# Tuning a nanobody against a bacterial four-helix bundle protein

Target, a bacterial four-helix bundle protein: MSRLSEELRQRCKAYASGTIRLYVSLPKEREEVHILGKQLLRAGTSVAAHSREASSARSDAEFVSKLEVLLQEADEAALWMELLREDCGILLPALPILLEETGALLGIFTTIVAKVKRSDRP

Starting nanobody, numbered sequentially along its chain: QLQLVESGGGLVQAGGSLRLSCTASGSVSAMGWFRQGPGKEREFVASINWSSGRTYYVDSVKGRFTISRDNAKNTLYLQMNSLKSEDTAVYYCAAESSSRGKYSFHWGKGTRVTVSS

The two are predicted to dock like this:
């Protein structure tokens, strides 16, 4: 039984794919860009992985725990993208698009977590 | 909607120089140049962070090209020296704009640079 909609799981997968495509396009001959790019790749793909773990959660507590990790990874991905843009001068069309999607996912999953925590109260 | 107006392209002999300009119609956070050679994908050339003035270049143009900006005119420049036939391309101005806390990416129409031997 899945605790997340198929649509939302697919959206998280598309986000991870976007992270991979951005990583591929980075000028990795610059060591600082390569290092930050790898951090972004790990965080962005972890968002999708944790959406799948949350979907398979056996309890509300496990579900919330997995989503909180997802939120943490999305926030890290945003940080890495901000540093690539502001401190490495990366100018790519995918970057602002992916940053905006990161914010949208943060909002969606924050809301879901809050709803589950309210339902848990006596 | 942000508009980018490029100029300065043309035909030049190998070893020669050209200066490209691009004027933005509104606020930008970064601007840069890309180029697309015949049968090739569009590639990054150079960029500048608008507030800090930090510049970044692809390795193949370092030492030959200089990116700069004029904040008062909201204009980006690319000084291209020691031009080679491999620099032949359509050069595109690109900008990241920030408006009401939202970022967007914009392309110019492109200006053609042809380097003849």

All structures and changes in binding here are computational predictions, not measurements.

## Trial 1: K102R

Problem: Binder Lys102, which only grazes target Glu100, becomes arginine. How does this compare with the parent, meaning the best design so far?

Solution: The mutation is predicted to be tolerated, ranking about the same, and the starting design remains the parent. Arg102 forms a salt bridge with Glu100. Such a pairing may bring little net gain because both charges already interact well with water.

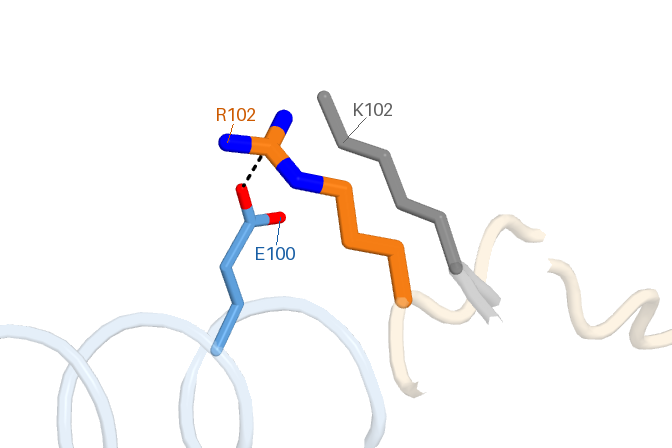
K102R near target Glu100, with the old side chain in gray, the new one in orange and the target in blue. The close-ups each come from a single predicted structure, whose polar contacts are dashed; the text counts only contacts that most of the models share.

## Trial 2: R54E

Problem: Binder Arg54 forms a salt bridge with target Asp87. What happens when glutamate reverses its charge?

Solution: The variant ranks about level with the parent, which is kept. Glu54 makes no lasting contact with the target. Since the salt bridge disappears at no clear cost, it probably contributes little to predicted binding.

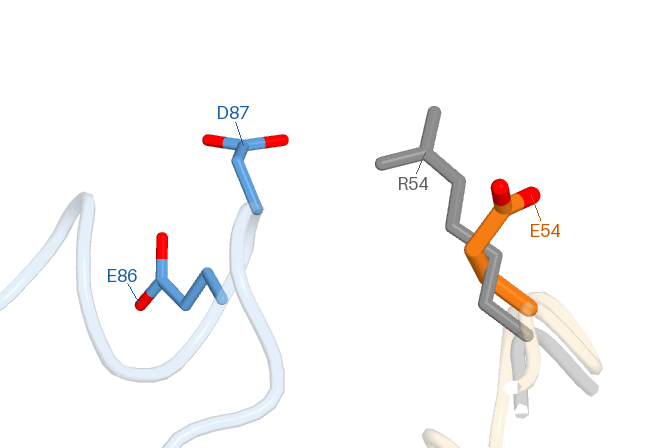
R54E beside target Glu86 and Asp87.

## Trial 3: A30L

Problem: Binder Ala30 is in marginal contact with target Leu91. How does the larger leucine fare in its place?

Solution: A30L ranks far better and becomes the parent. Leu30 rests against target Gly89 and Leu91. Other binder residues gain contacts too: Ser29 hydrogen-bonds to target Arg85, Asn49 hydrogen-bonds to the backbone of target Glu86, and Ala94 meets Leu91. Leucine probably fills space that alanine's methyl group leaves open, burying nonpolar surface and seating the neighbouring residues more closely on the target.

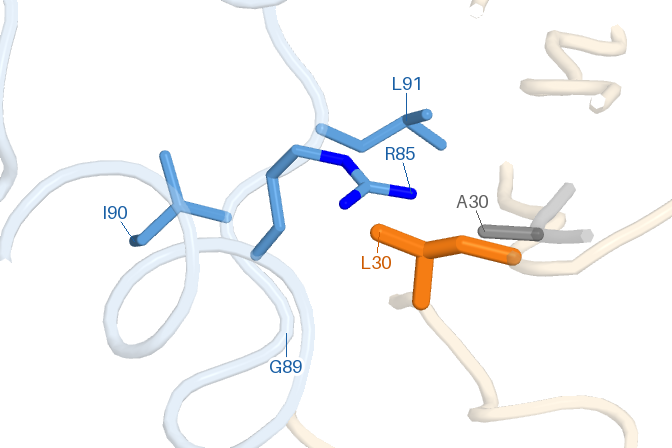
A30L with target Arg85, Gly89, Ile90 and Leu91.

## Trial 4: L30N

Problem: Binder Leu30 lies against target Gly89 and Leu91. What follows from changing it to asparagine, which is similar in size but polar?

Solution: This mutation is predicted to be damaging, so Leu30 stays. Asn30 trades leucine's packing for a hydrogen bond to the backbone of target Arg85, and binder Ala94 loses its contact with Leu91. Together with the alanine comparison, this suggests that the position needs both reach and hydrophobic character.

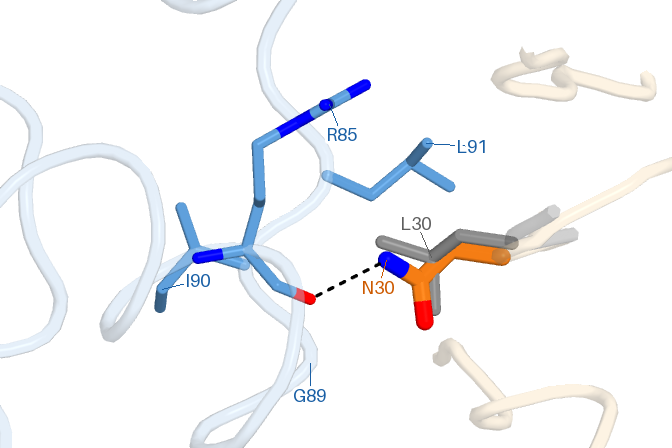
L30N with target Arg85, Gly89, Ile90 and Leu91.

## Trial 5: K102R

Problem: In the parent carrying Leu30, binder Lys102 has a salt bridge to target Glu100. What does arginine do in this setting?

Solution: The ranking is essentially unchanged, and the parent keeps lysine. Arg102 only brushes Glu100. Gaining this bridge in trial 1 and losing it here both make little difference, which suggests that it is peripheral to the interface.

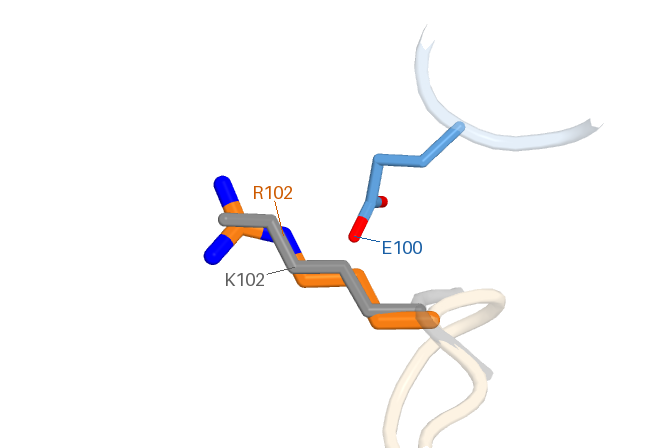
K102R next to target Glu100.

## Trial 6: M31F and A94F

Problem: Binder Met31 lightly touches target Leu91, while binder Ala94 sits directly against it. How does the design respond when both become phenylalanine?

Solution: It ranks far worse, and neither mutation is kept. The variant has no reliably predicted placement on the target, so its new contacts are unknown. Two large rings might crowd Leu91 or disturb the nanobody's own packing, but their separate effects cannot be told apart.

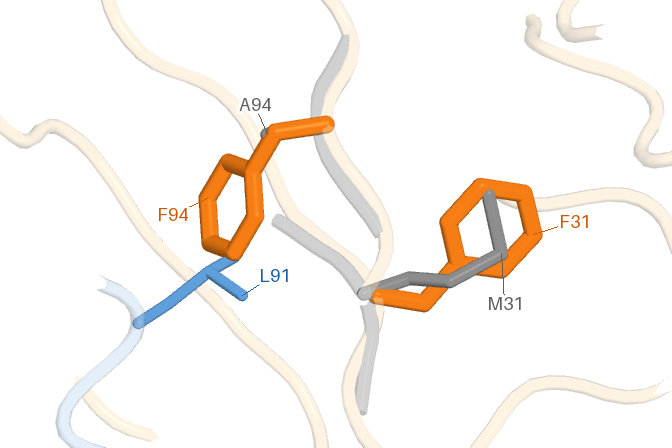
M31F and A94F laid onto the parent's pose, with target Leu91.

## Trial 7: E96L

Problem: Binder Glu96 forms a salt bridge with target Arg85 and lies against both Arg85 and Leu91. What is the effect of leucine here?

Solution: E96L is predicted to be severely damaging, and the parent stands. No dependable bound arrangement emerges. Leucine could in principle suit Leu91, but it cannot pair with Arg85, so the missing negative charge is a likely cause. This salt bridge appears to matter much more than those at binder positions 54 and 102.

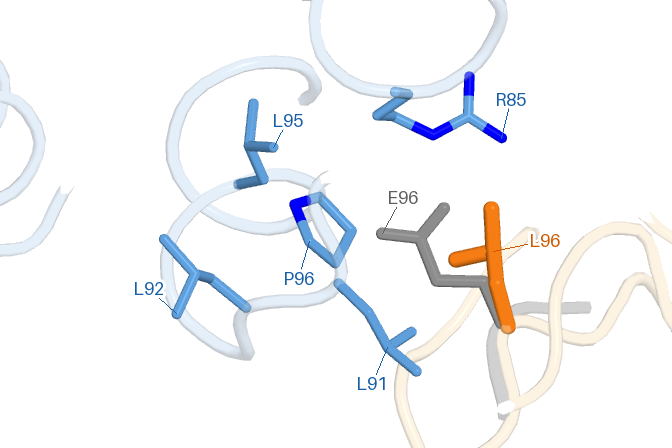
E96L laid onto the parent's pose, with target Arg85, Leu91, Leu92, Leu95 and Pro96.

## Trial 8: S47F and E96T

Problem: Binder Ser47 hydrogen-bonds to the backbone of target Gly89, and binder Glu96 pairs with target Arg85 while touching Leu91. What if they become phenylalanine and threonine, respectively?

Solution: The pair ranks far worse and is dropped. Where this variant sits on the target is uncertain. Phenylalanine replaces a small hydrogen-bonding side chain with a bulky ring, and threonine removes the charge facing Arg85. Given trial 7, the second change might be enough, so S47F cannot be judged alone.

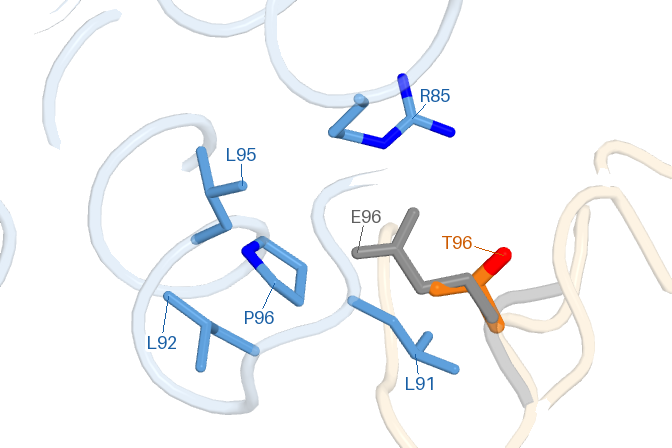
E96T laid onto the parent's pose, among target Arg85, Leu91, Leu92, Leu95 and Pro96.

## Trial 9: S29G

Problem: Binder Ser29 hydrogen-bonds to target Arg85. How does glycine, which lacks a side chain, compare?

Solution: Glycine is predicted to be tolerated, with no clear gain or loss, and the parent retains serine. Gly29 makes only faint contact with Arg85. The serine's hydrogen bond therefore seems to add little, perhaps because water can take its place.

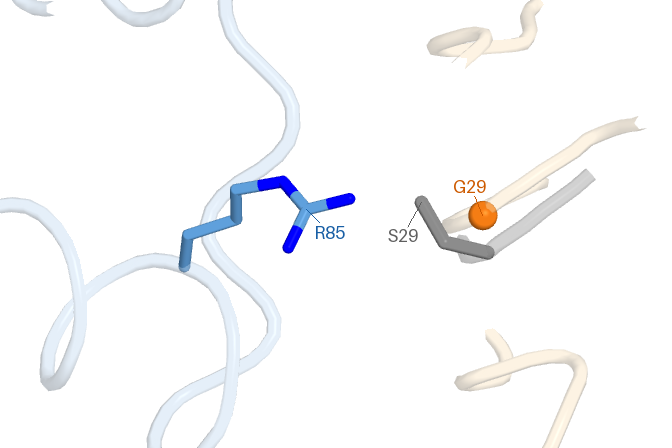
S29G beside target Arg85.

## Trial 10: S29D and S98K

Problem: Binder Ser29, hydrogen-bonded to target Arg85, becomes aspartate. Binder Ser98, which has no persistent target contact, becomes lysine. How do the two new charges fare?

Solution: Together they are predicted to be advantageous, and both pass into the parent. Asp29 settles against Arg85 in a salt bridge, whereas Lys98 only skims that residue. Binder Tyr103 gains a backbone hydrogen bond to target Glu100, binder Phe105 reaches target Pro96, and binder Lys102 loses its bridge to Glu100. A second carboxylate at Arg85 is a plausible explanation, although neither mutation is tested alone.

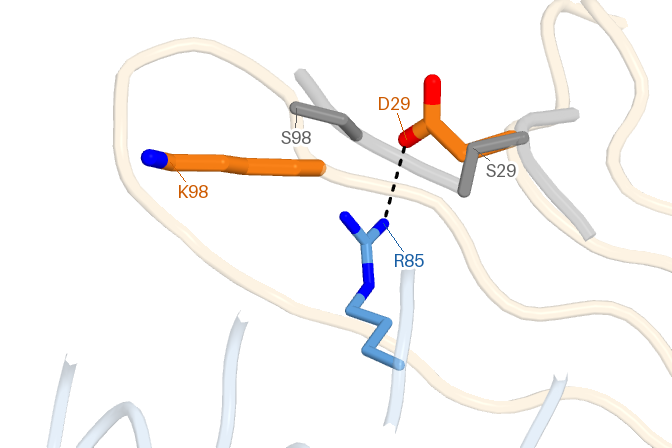
S29D and S98K with target Arg85.

## Trial 11: Y56N and F105L

Problem: Binder Tyr56 lies across target Arg30, Asp87, Cys88 and Gly89 and hydrogen-bonds to the Asp87 backbone. Binder Phe105 covers target Leu91, Leu92, Pro93 and Pro96. What happens when they become asparagine and leucine, respectively?

Solution: The combination is predicted to be strongly damaging, so both aromatic residues stay. The variant cannot be placed on the target with confidence. Removing two broad rings probably takes away much of the packing surface, though the share due to each is unknown.

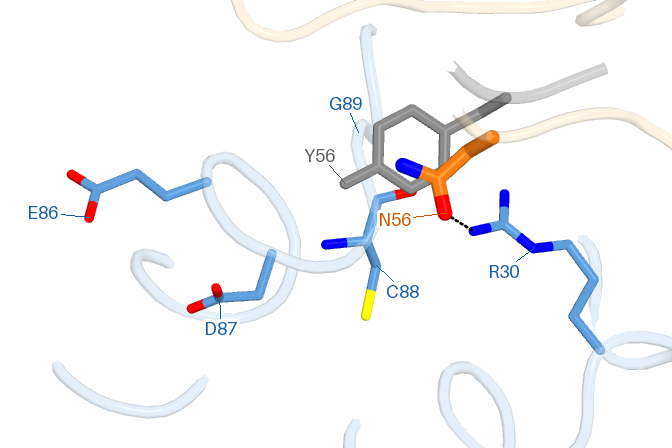
Y56N laid onto the parent's pose, with target Arg30, Glu86, Asp87, Cys88 and Gly89.

## Trial 12: K102R

Problem: With Asp29 and Lys98 in the parent, binder Lys102 scarcely reaches target Glu100. How does arginine rank in this background?

Solution: It ranks about the same and is not adopted. Arg102 both lies against Glu100 and forms a salt bridge with it. Across three parents, the choice between these basic residues makes little difference, possibly because the site stays exposed to water.

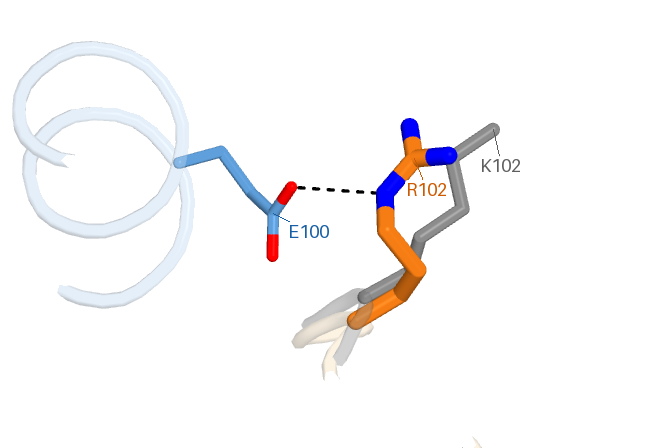
K102R with target Glu100.

## Trial 13: E96D

Problem: Binder Glu96 now touches target Arg85 and Pro96, and still has its salt bridge to Arg85. What does shortening it to aspartate do?

Solution: The variant ranks better and takes over as the parent. Asp96 keeps both the bridge and the packing with Arg85, and contacts target Leu91 instead of Pro96. With one methylene group fewer, it may hold the same charge in a snugger position. This also fits the poor results for variants with uncharged leucine or threonine here.

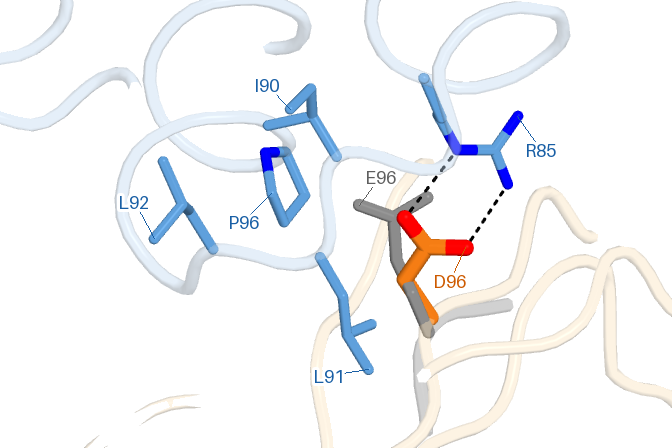
E96D among target Arg85, Ile90, Leu91, Leu92 and Pro96.

## Trial 14: Y103M

Problem: Binder Tyr103 spans target Arg85, Pro96, Leu99 and Glu100, with a backbone hydrogen bond to Glu100. How does flexible methionine compare?

Solution: Methionine ranks far worse, and tyrosine is retained. Met103 still meets Arg85, Pro96 and Leu99 but loses both interactions with Glu100. Binder Asp59 also comes close to target Glu29, bringing two negative charges together. Tyrosine's rigid ring and polar tip probably fit this stretch of helix and help set the nanobody's orientation.

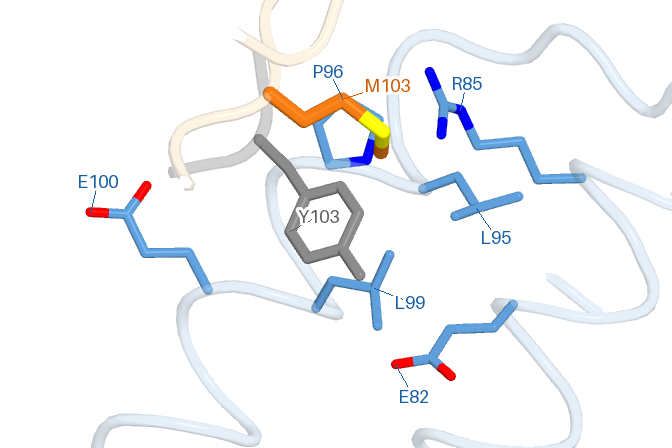
Y103M with target Glu82, Arg85, Leu95, Pro96, Leu99 and Glu100.

## Trial 15: F105Q

Problem: Binder Phe105 sits on target Leu91, Leu92, Pro93 and Pro96. What is the result of substituting glutamine?

Solution: F105Q is predicted to be damaging and is set aside. Gln105 hydrogen-bonds to the Leu91 backbone and still touches both prolines, but no longer packs against the leucines. Packing is also lost between binder Asp96 and target Arg85, and between binder Trp107 and target Pro93. As with L30N, a new hydrogen bond apparently fails to repay the loss of hydrophobic contact.

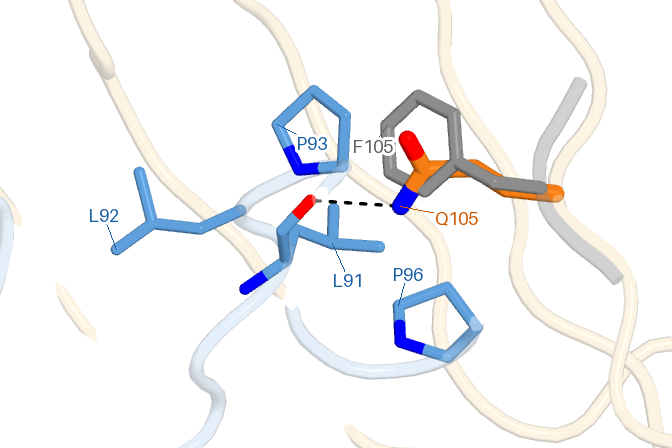
F105Q with target Leu91, Leu92, Pro93 and Pro96.

## Trial 16: K98W

Problem: Binder Lys98 makes glancing contact with target Arg85. How does the design fare with tryptophan there?

Solution: It ranks far worse, leaving Lys98 in place. Trp98 is just as marginal against Arg85, so its own contacts do not explain the drop. Elsewhere, binder Asp29 stops packing against Arg85, binder Tyr103 loses both interactions with target Glu100, and binder Asp59 approaches the like charge of target Glu29. The bulky ring may act indirectly by reshaping its loop or tilting the nanobody.

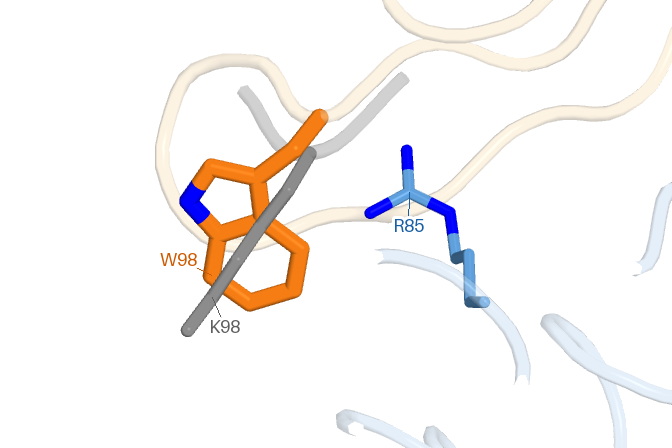
K98W near target Arg85.

## Trial 17: Y103W and F105Q

Problem: Binder Tyr103 contacts target Arg85, Pro96, Leu99 and Glu100, while binder Phe105 contacts target Leu91, Leu92, Pro93 and Pro96. What if they become tryptophan and glutamine, respectively?

Solution: The pair is predicted to be highly damaging, and the parent is unchanged. Trp103 rests only against Arg85, and Gln105 touches Pro96 and hydrogen-bonds to the Leu91 backbone. Binder Leu30 gains contact with Arg85, but binder Asp29 loses its packing and salt bridge there. Binder Ser47 parts from Leu91, and binder Asp59 nears target Glu29. Because F105Q alone costs less, tryptophan probably adds to the damage, perhaps by fitting poorly into tyrosine's space.

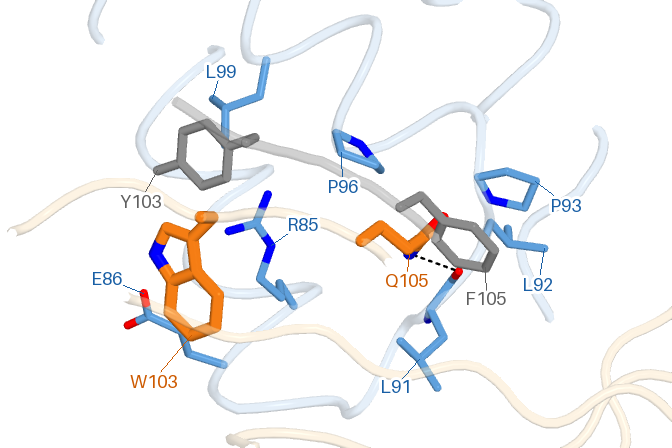
Y103W and F105Q with target Arg85, Glu86, Leu91, Leu92, Pro93, Pro96 and Leu99.

## The final design: S29D, A30L, E96D and S98K

The best design overall is the parent from trial 13. It ranks far better than the starting nanobody, and its interface is predicted with confidence.

Final sequence: QLQLVESGGGLVQAGGSLRLSCTASGSVDLMGWFRQGPGKEREFVASINWSSGRTYYVDSVKGRFTISRDNAKNTLYLQMNSLKSEDTAVYYCAADSKSRGKYSFHWGKGTRVTVSS

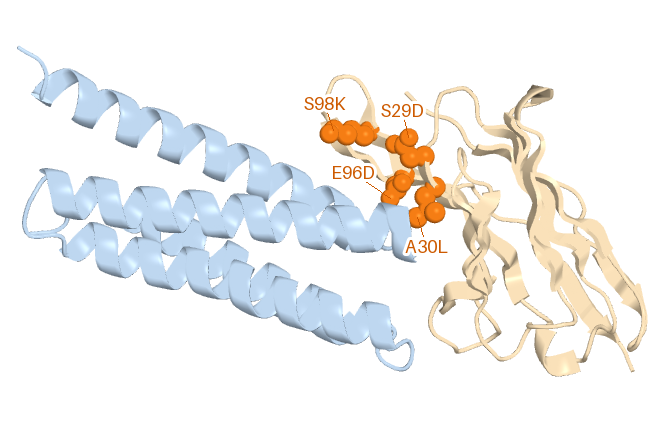
The whole final complex, with the target in pale blue, the binder in pale orange and side chains that differ from the start as orange spheres.

## What this target wants from a binder

The predictions favor hydrophobic cover for the target loop around Leu91. Binder Leu30, Phe34 and Phe105 gather on that leucine, and Phe105 and Trp107 cover target Pro93. Leucine is preferred to alanine or asparagine at binder position 30, and phenylalanine to glutamine at 105.

They also favor negative charge at target Arg85. Aspartate is the best residue tried at binder position 96. Binder Asp29 adds a second salt bridge, although its benefit is seen only together with Lys98.

At binder position 103, tyrosine reaches from target Arg85 to Glu100, which neither replacement does. Binder Ser47, Asn49 and Tyr56 supply hydrogen bonds to the target backbone at Gly89, Glu86 and Asp87, respectively, though their individual worth is untested.

The predictions disfavor removing the charge at binder position 96, trading hydrophobic packing for a lone hydrogen bond, and shrinking Tyr56 and Phe105 together. Large rings also fare poorly at binder position 98, or at 31 and 94 together. Salt bridges from binder positions 54 and 102 make little difference to predicted binding.